The target is a DUF1508 domain-containing protein from Clostridiaceae.

Target sequence: MAFFQVKLNPSGRFYFVFCHQEDFSMVSRSYADRAQLEESIVQLRKFSDLYEIIDRHPPAFYPCFLIHKECSGQVFFQAYGLKGDLIMTSMPFHTLAECQKAIAALKQRAKDSKVQDLT

Starting nanobody, numbered sequentially rather than by an antibody scheme: EVQLVESGGGLVQPGGSLRLSCAASDYEDVIYRMGWYRQAPGKGREFVAAIYFFGNTHYADSVKGRFTISRDNSKNTVYLQMNSLRAEDTAVYYCAAEVVGGTLKRYWGQGTQVTVSS

All structures and binding outcomes described here are computed predictions, not measurements.

The first candidate, Y32K in the binder's CDR1, is expected to be a much weaker binder. The original Tyr32 rests against target Thr89 and hydrogen-bonds to the backbone of target Ser90. With lysine there is no reliable pose, which suggests that a flexible, charged chain is a poor substitute for the ring.

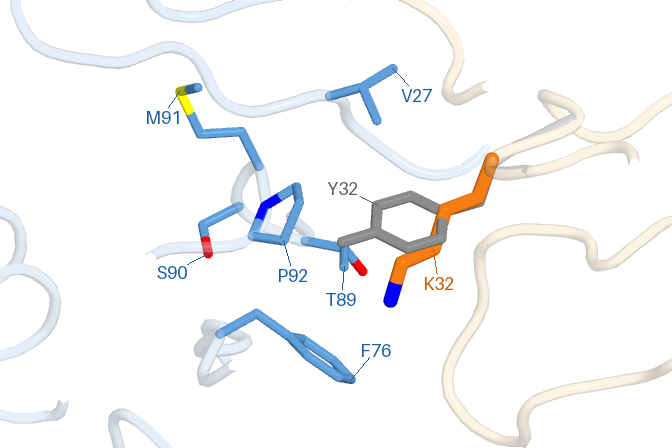
Y32K laid onto the parent's pose near target Phe76, Thr89 and Ser90, with the old side chain gray, the new one orange and target residues blue. In every panel, a dashed line is a polar contact in that particular model; the discussion ignores those that don't recur across predictions.

Y32K+G101D is also strongly disfavored by the calculation. Gly101, in CDR3, only grazes target Leu86 in the parent sequence, and again the complex cannot be modelled with confidence. Lysine alone has the same effect, so this says little about the aspartate.

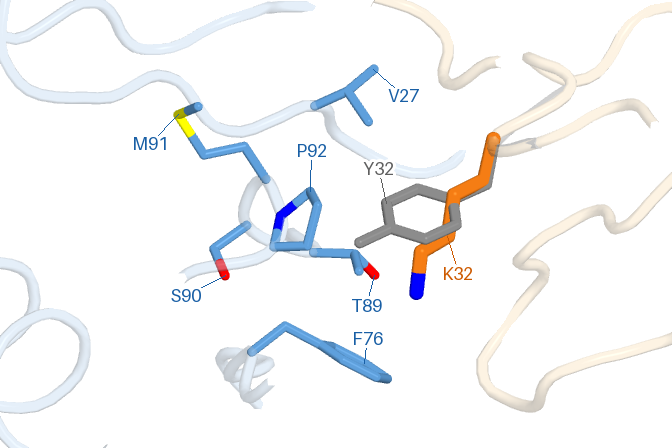
Y32K from this pair, laid onto the parent's pose beside target Phe76, Thr89 and Ser90.

With Y32W, predicted binding is stronger. Tryptophan keeps the contact with target Thr89 and the hydrogen bond to the Ser90 backbone, and also reaches target Phe76. The larger ring probably covers more of this surface while still offering a hydrogen-bond donor. Elsewhere, binder His58 meets target Ser72 and binder Val100 meets target Leu86. Trp32 joins the parent sequence.

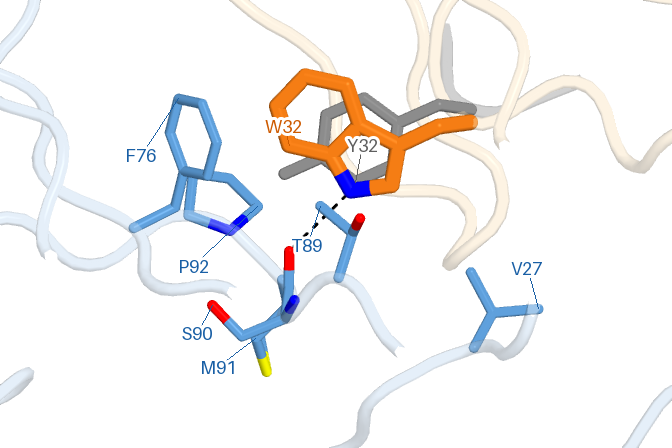
Y32W among target Phe76, Thr89 and Ser90.

G102Y+L104M, both in CDR3, makes the modelled interaction stronger. Gly102 hardly reaches target Arg29 and Leu86, whereas tyrosine lies against Arg29 and forms a main-chain hydrogen bond with Leu86. Position 104 trades target Phe76 for Thr89. Some contacts are lost, including binder Val100's with target Arg29. The gain cannot be assigned to either replacement, and both are carried forward.

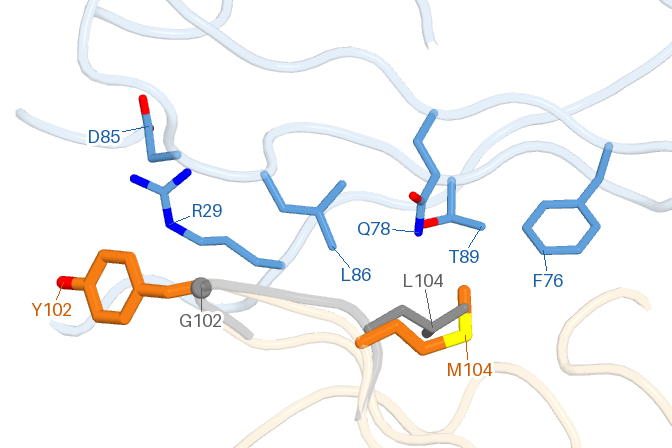
G102Y+L104M with target Arg29, Phe76, Leu86 and Thr89.

The calculation strongly disfavors F54M+G101S. Phe54, in CDR2, spans target Ser25, Met26, Val27, Ser90 and Met91, but methionine retains only Ser25. Ser101 gains a backbone hydrogen bond to target Gln78, and the whole pose shifts. Losing a broad, flat ring from a largely nonpolar patch is the likelier cause, though the serine may contribute.

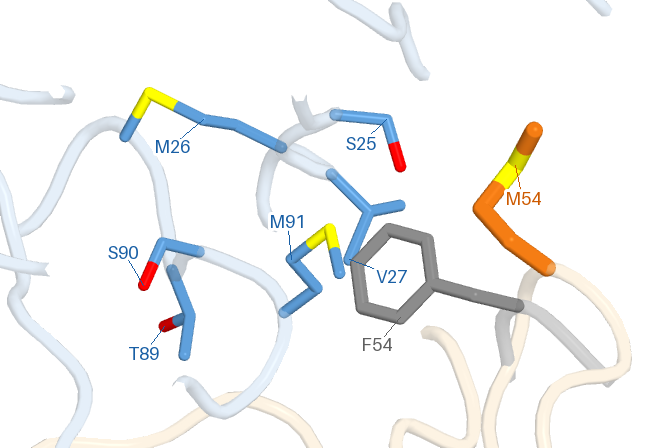
F54M beside target Ser25, Met26, Val27, Ser90 and Met91.

For W32P+F54Y, predicted binding is far weaker, with no dependable pose. Proline removes the ring that covers target Phe76 and Thr89 and constrains the CDR1 backbone. Tyrosine adds a hydroxyl where binder Phe54 fits against target Val27 and Met91. Either could be responsible.

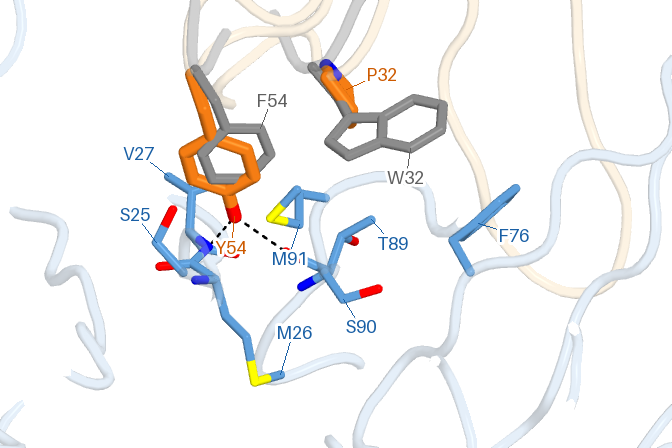
W32P+F54Y with target Met26, Val27, Phe76, Thr89 and Met91.

Y52K+H58N, in CDR2, is predicted to be very harmful. In the parent sequence, Tyr52 hydrogen-bonds to target Gln74 and leans on Pro92, while His58 also touches Gln74. The candidate has no trustworthy pose. Rings may suit this surface better than lysine and asparagine do, but the two effects are not separated.

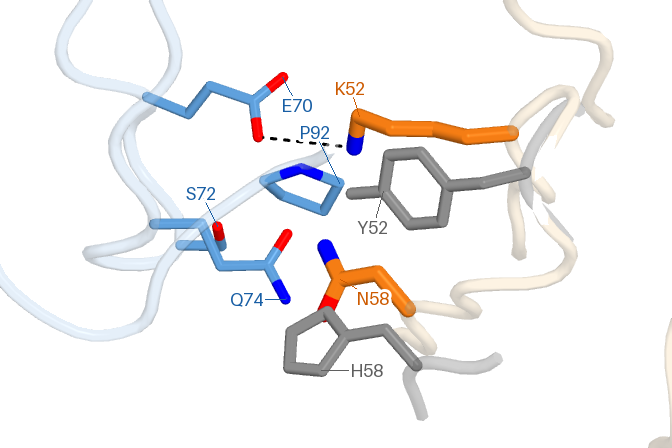
Y52K+H58N near target Glu70, Ser72, Gln74 and Pro92.

The modelled interaction gets much weaker with W32M+T103L. Met32 still touches target Thr89 but gives up Phe76 and the hydrogen bond to the Ser90 backbone. Position 103, in CDR3, goes from brushing target Leu86 to no stable contact. Salt bridges from binder Glu28 to target Arg13 and from binder Arg33 to target Glu70 also disappear. Nonpolar character alone seems insufficient at position 32, although the leucine could share the blame.

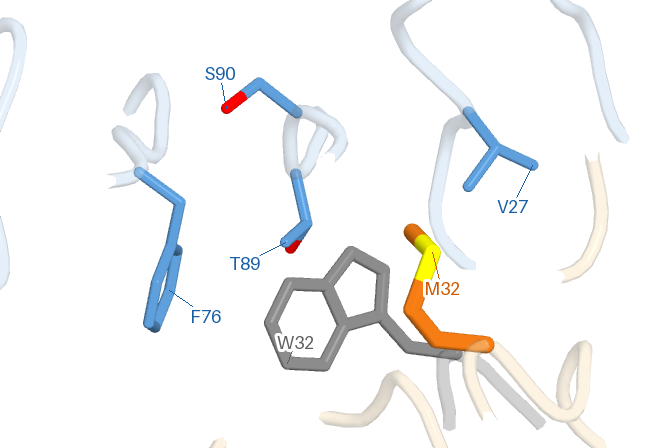
W32M beside target Phe76, Thr89 and Ser90.

W32Y+F54M is expected to be a far weaker binder and yields no convincing pose. Tyr32 supports a pose in the starting nanobody, so suspicion falls more on the loss of Phe54's ring from target Met26, Val27 and Met91. The two replacements may compound each other, since both original rings contact target Ser90.

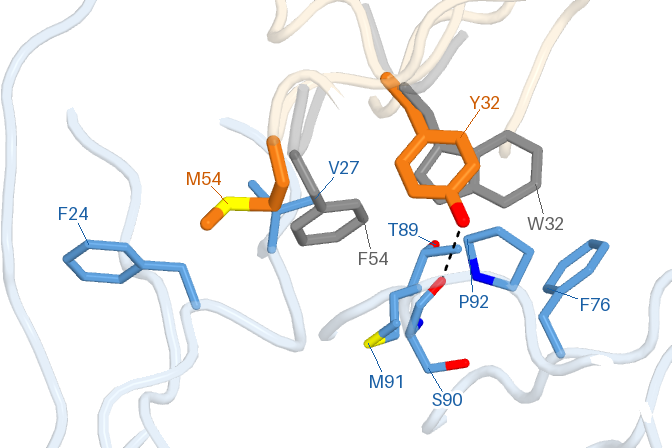
W32Y+F54M with target Val27, Phe76, Thr89, Ser90 and Met91.

V99L+V100L, in CDR3, is favored by the calculation. Neither residue at position 99 makes a lasting contact with the target. Val100 touches only target Leu86, while Leu100 also reaches Arg29 and Thr89 and hydrogen-bonds through its backbone to target Ser30. CDR1 rearranges its own contacts around that serine. Leucine's extra reach at position 100 is the plausible explanation, though it is not tested alone. Both leucines enter the parent sequence.

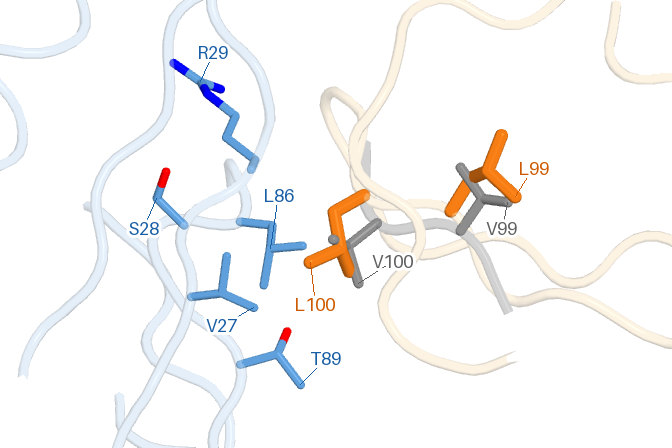
V99L+V100L near target Arg29, Leu86 and Thr89.

Predicted binding is weaker for N56R+L99V. Asn56, in CDR2, rests on target Pro92, and arginine instead hydrogen-bonds to that residue's backbone. Position 99 still makes no stable target contact. Neighboring contacts are reshuffled, with binder Phe54 losing target Ser90 and gaining Val17, but these changes do not clearly explain the decline.

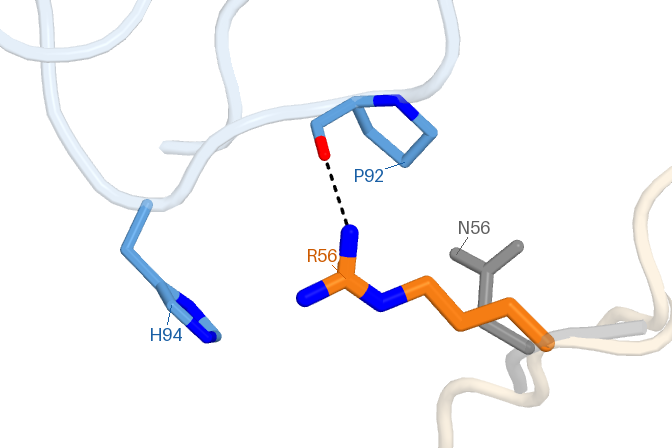
N56R beside target Pro92 and His94.

F53I+R106K is predicted to be harmless. Phe53, in CDR2, contacts target Tyr15, Val17 and Val27, and isoleucine keeps only Val27. Lys106, in CDR3, loses the arginine's marginal contact with target Glu70. A smaller nonpolar side chain appears adequate at position 53, but with no gain the parent sequence stays.

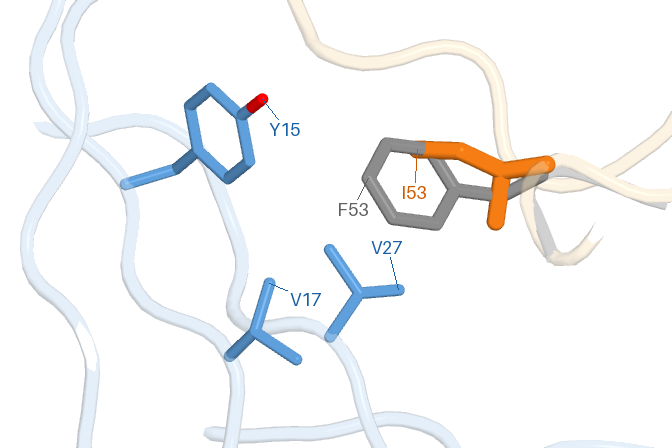
F53I with target Tyr15, Val17 and Val27.

Y102G leaves the modelled interaction about the same. In the current parent sequence, Tyr102 touches target Asp85 and hydrogen-bonds to the backbones of Lys83 and Leu86. Glycine gives these up, and binder Leu100 also loses target Arg29 and Leu86. The tyrosine therefore looks dispensable here despite its contacts, a caution against crediting it for the earlier gain. It is nonetheless retained.

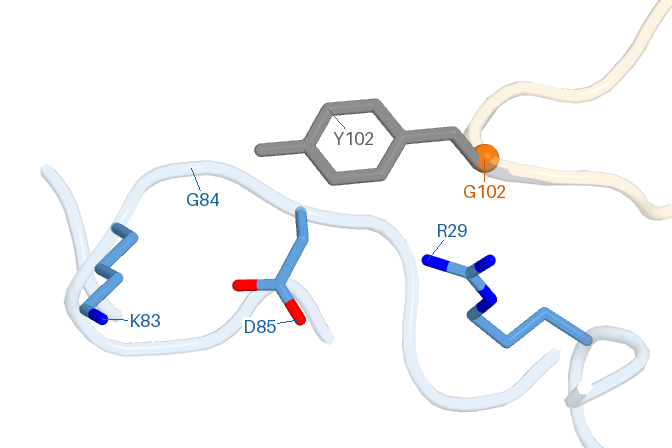
Y102G near target Arg29, Lys83, Gly84 and Asp85.

The calculation neither favors nor disfavors D29E+H58R. In CDR1, Glu29 keeps the aspartate's contact with target Ser30 but not its salt bridge to Arg13. Arg58 preserves the contact with target Gln74, adds His94 and hydrogen-bonds to the Pro92 backbone. The changes may offset each other or may each matter little, and neither is kept.

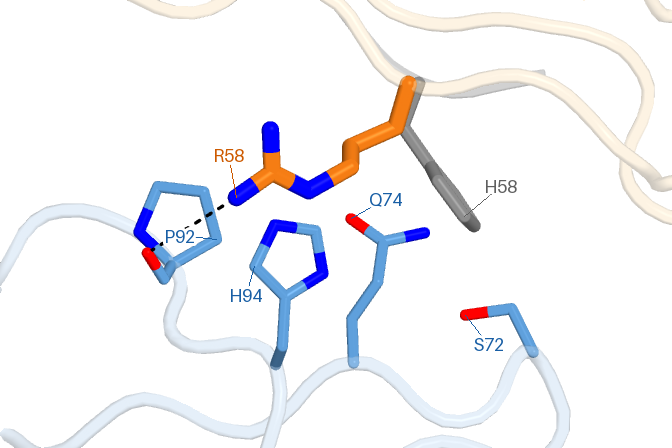
H58R among target Gln74, Pro92 and His94.

F53Y+L100F is expected to be a much weaker binder. Tyr53 stays on target Val17 and Val27 and now hydrogen-bonds to Tyr15. Phe100 moves to target Val27 and Ser28, abandoning Arg29, Leu86, Thr89 and the backbone bonds to Ser30. Binder Glu28 also loses target Ser11 and its salt bridge to Arg13. A rigid ring probably fits the leucine's site poorly, though the new hydroxyl at position 53 may also cost something.

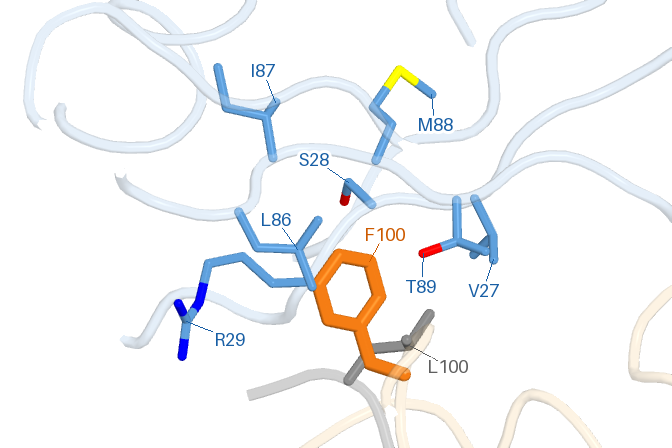
L100F with target Val27, Ser28, Arg29, Leu86 and Thr89.

With V30F+L100V, the modelled interaction gets far weaker. In CDR1, Val30 touches target Tyr15 and makes a backbone hydrogen bond to Ser30. Phenylalanine spreads over target Asn9, Tyr15, Arg29 and Ser30 but loses that bond, while Val100 retains only target Leu86. Binder Glu28 loses its backbone bonds to target Asn9 and Ser11. Crowding at position 30 and shorter reach at position 100 could both contribute.

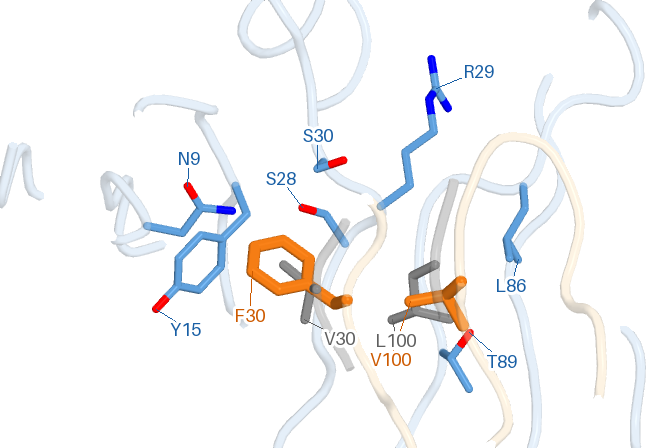
V30F+L100V near target Asn9, Tyr15, Arg29, Ser30 and Leu86.

Predicted binding is essentially unchanged by E28I+K105R. Ile28, in CDR1, cannot form the salt bridge to target Arg13, yet it still lies against Ser11 and Arg13 and keeps the backbone hydrogen bonds to Asn9 and Ser11. Position 105, in CDR3, has no stable target contact either way. Backbone placement seems to matter more than charge at position 28. The parent sequence is unchanged.

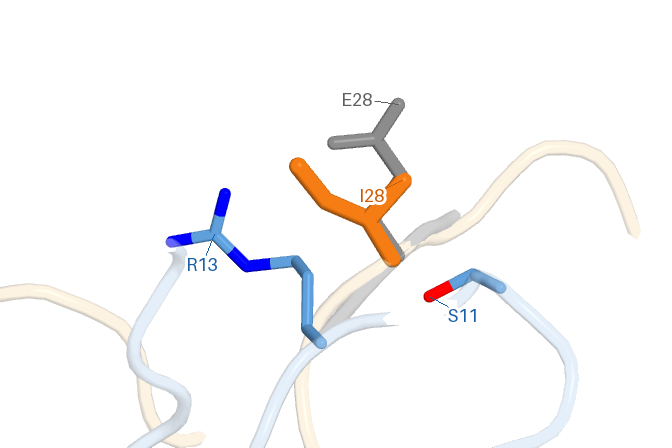
E28I beside target Ser11 and Arg13.

N56F+Y102W is predicted to be harmless but brings no benefit, and is not adopted. Phe56 adds target Met91 to the Pro92 contact, while binder Phe54 loses target Ser90. Trp102 touches target Arg29, Lys83 and Asp85, keeping the main-chain bond to Leu86 but not the hydrogen bond to Lys83. Both positions apparently have room for larger rings.

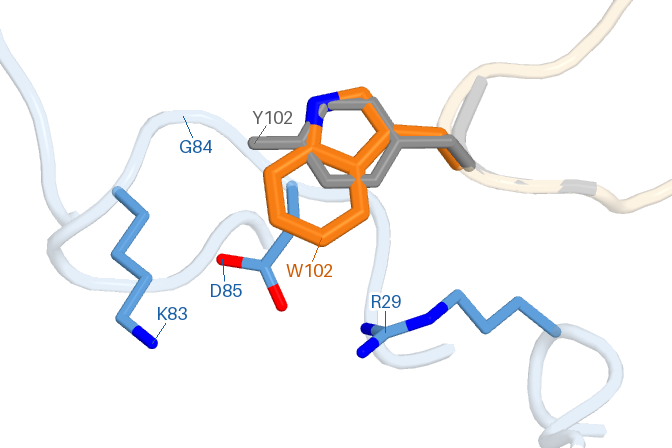
Y102W with target Arg29, Lys83, Gly84 and Asp85.

R33Y+Y102V is strongly disfavored by the calculation. Arg33, in CDR1, forms a salt bridge with target Glu70, whereas Tyr33 makes no stable contact, and a new hydrogen bond from binder Tyr52 to Glu70 evidently does not compensate. Val102 keeps only the main-chain bond to target Leu86. Because position 102 tolerates both glycine and tryptophan, the lost salt bridge is the more likely cause, though valine is not tested alone.

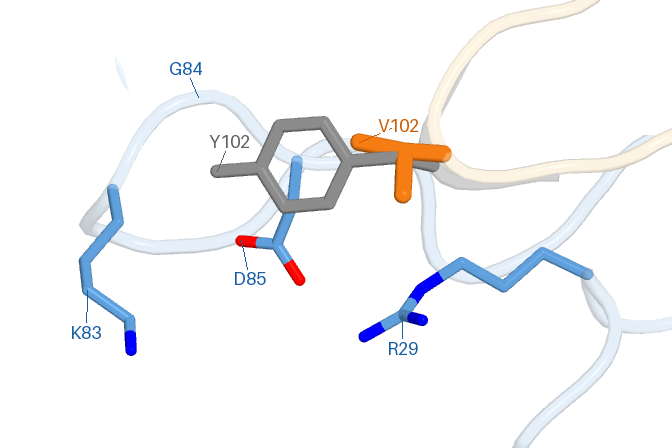
Y102V near target Arg29, Lys83, Gly84 and Asp85.

The best design overall carries Y32W+V99L+V100L+G102Y+L104M. It has a confidently modelled interface and is expected to be a much stronger binder than the starting nanobody.

Final sequence: EVQLVESGGGLVQPGGSLRLSCAASDYEDVIWRMGWYRQAPGKGREFVAAIYFFGNTHYADSVKGRFTISRDNSKNTVYLQMNSLRAEDTAVYYCAAELLGYTMKRYWGQGTQVTVSS

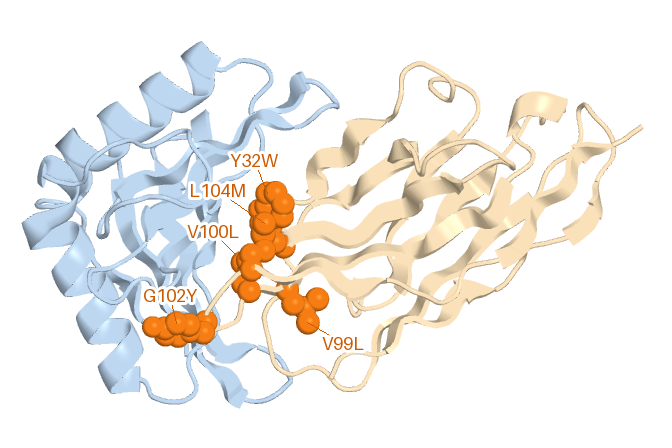
The final complex, with the target pale blue, the binder pale orange and side chains that differ from the start shown as orange spheres.

The predictions favor a binder that covers the target's strands with well-fitted aromatic and aliphatic side chains. The clearest preference is at binder position 32, where tryptophan bridges target Phe76 and Thr89 and hydrogen-bonds to the Ser90 backbone. Paired replacements give less direct support for Phe54 on the patch around target Met26, Val27 and Met91, and for Leu100 among target Arg29, Leu86 and Thr89. They likewise favor keeping Arg33's positive charge opposite target Glu70, Tyr52 at target Gln74 and Pro92, and a compact Val30 beside target Tyr15.

Binder position 53 accepts either nonpolar residue tried, phenylalanine or isoleucine, against target Val27. Positions 28, 29, 58, 102, 105 and 106 each tolerate at least one alternative, and extra contacts at 56, 58 and 102 bring no evident predicted gain. The calculations argue against lysine at 32 and, less directly, against other nonaromatic residues there, replacing Phe54 or Tyr52, removing Arg33's charge, and putting a bulky ring at 30 or 100.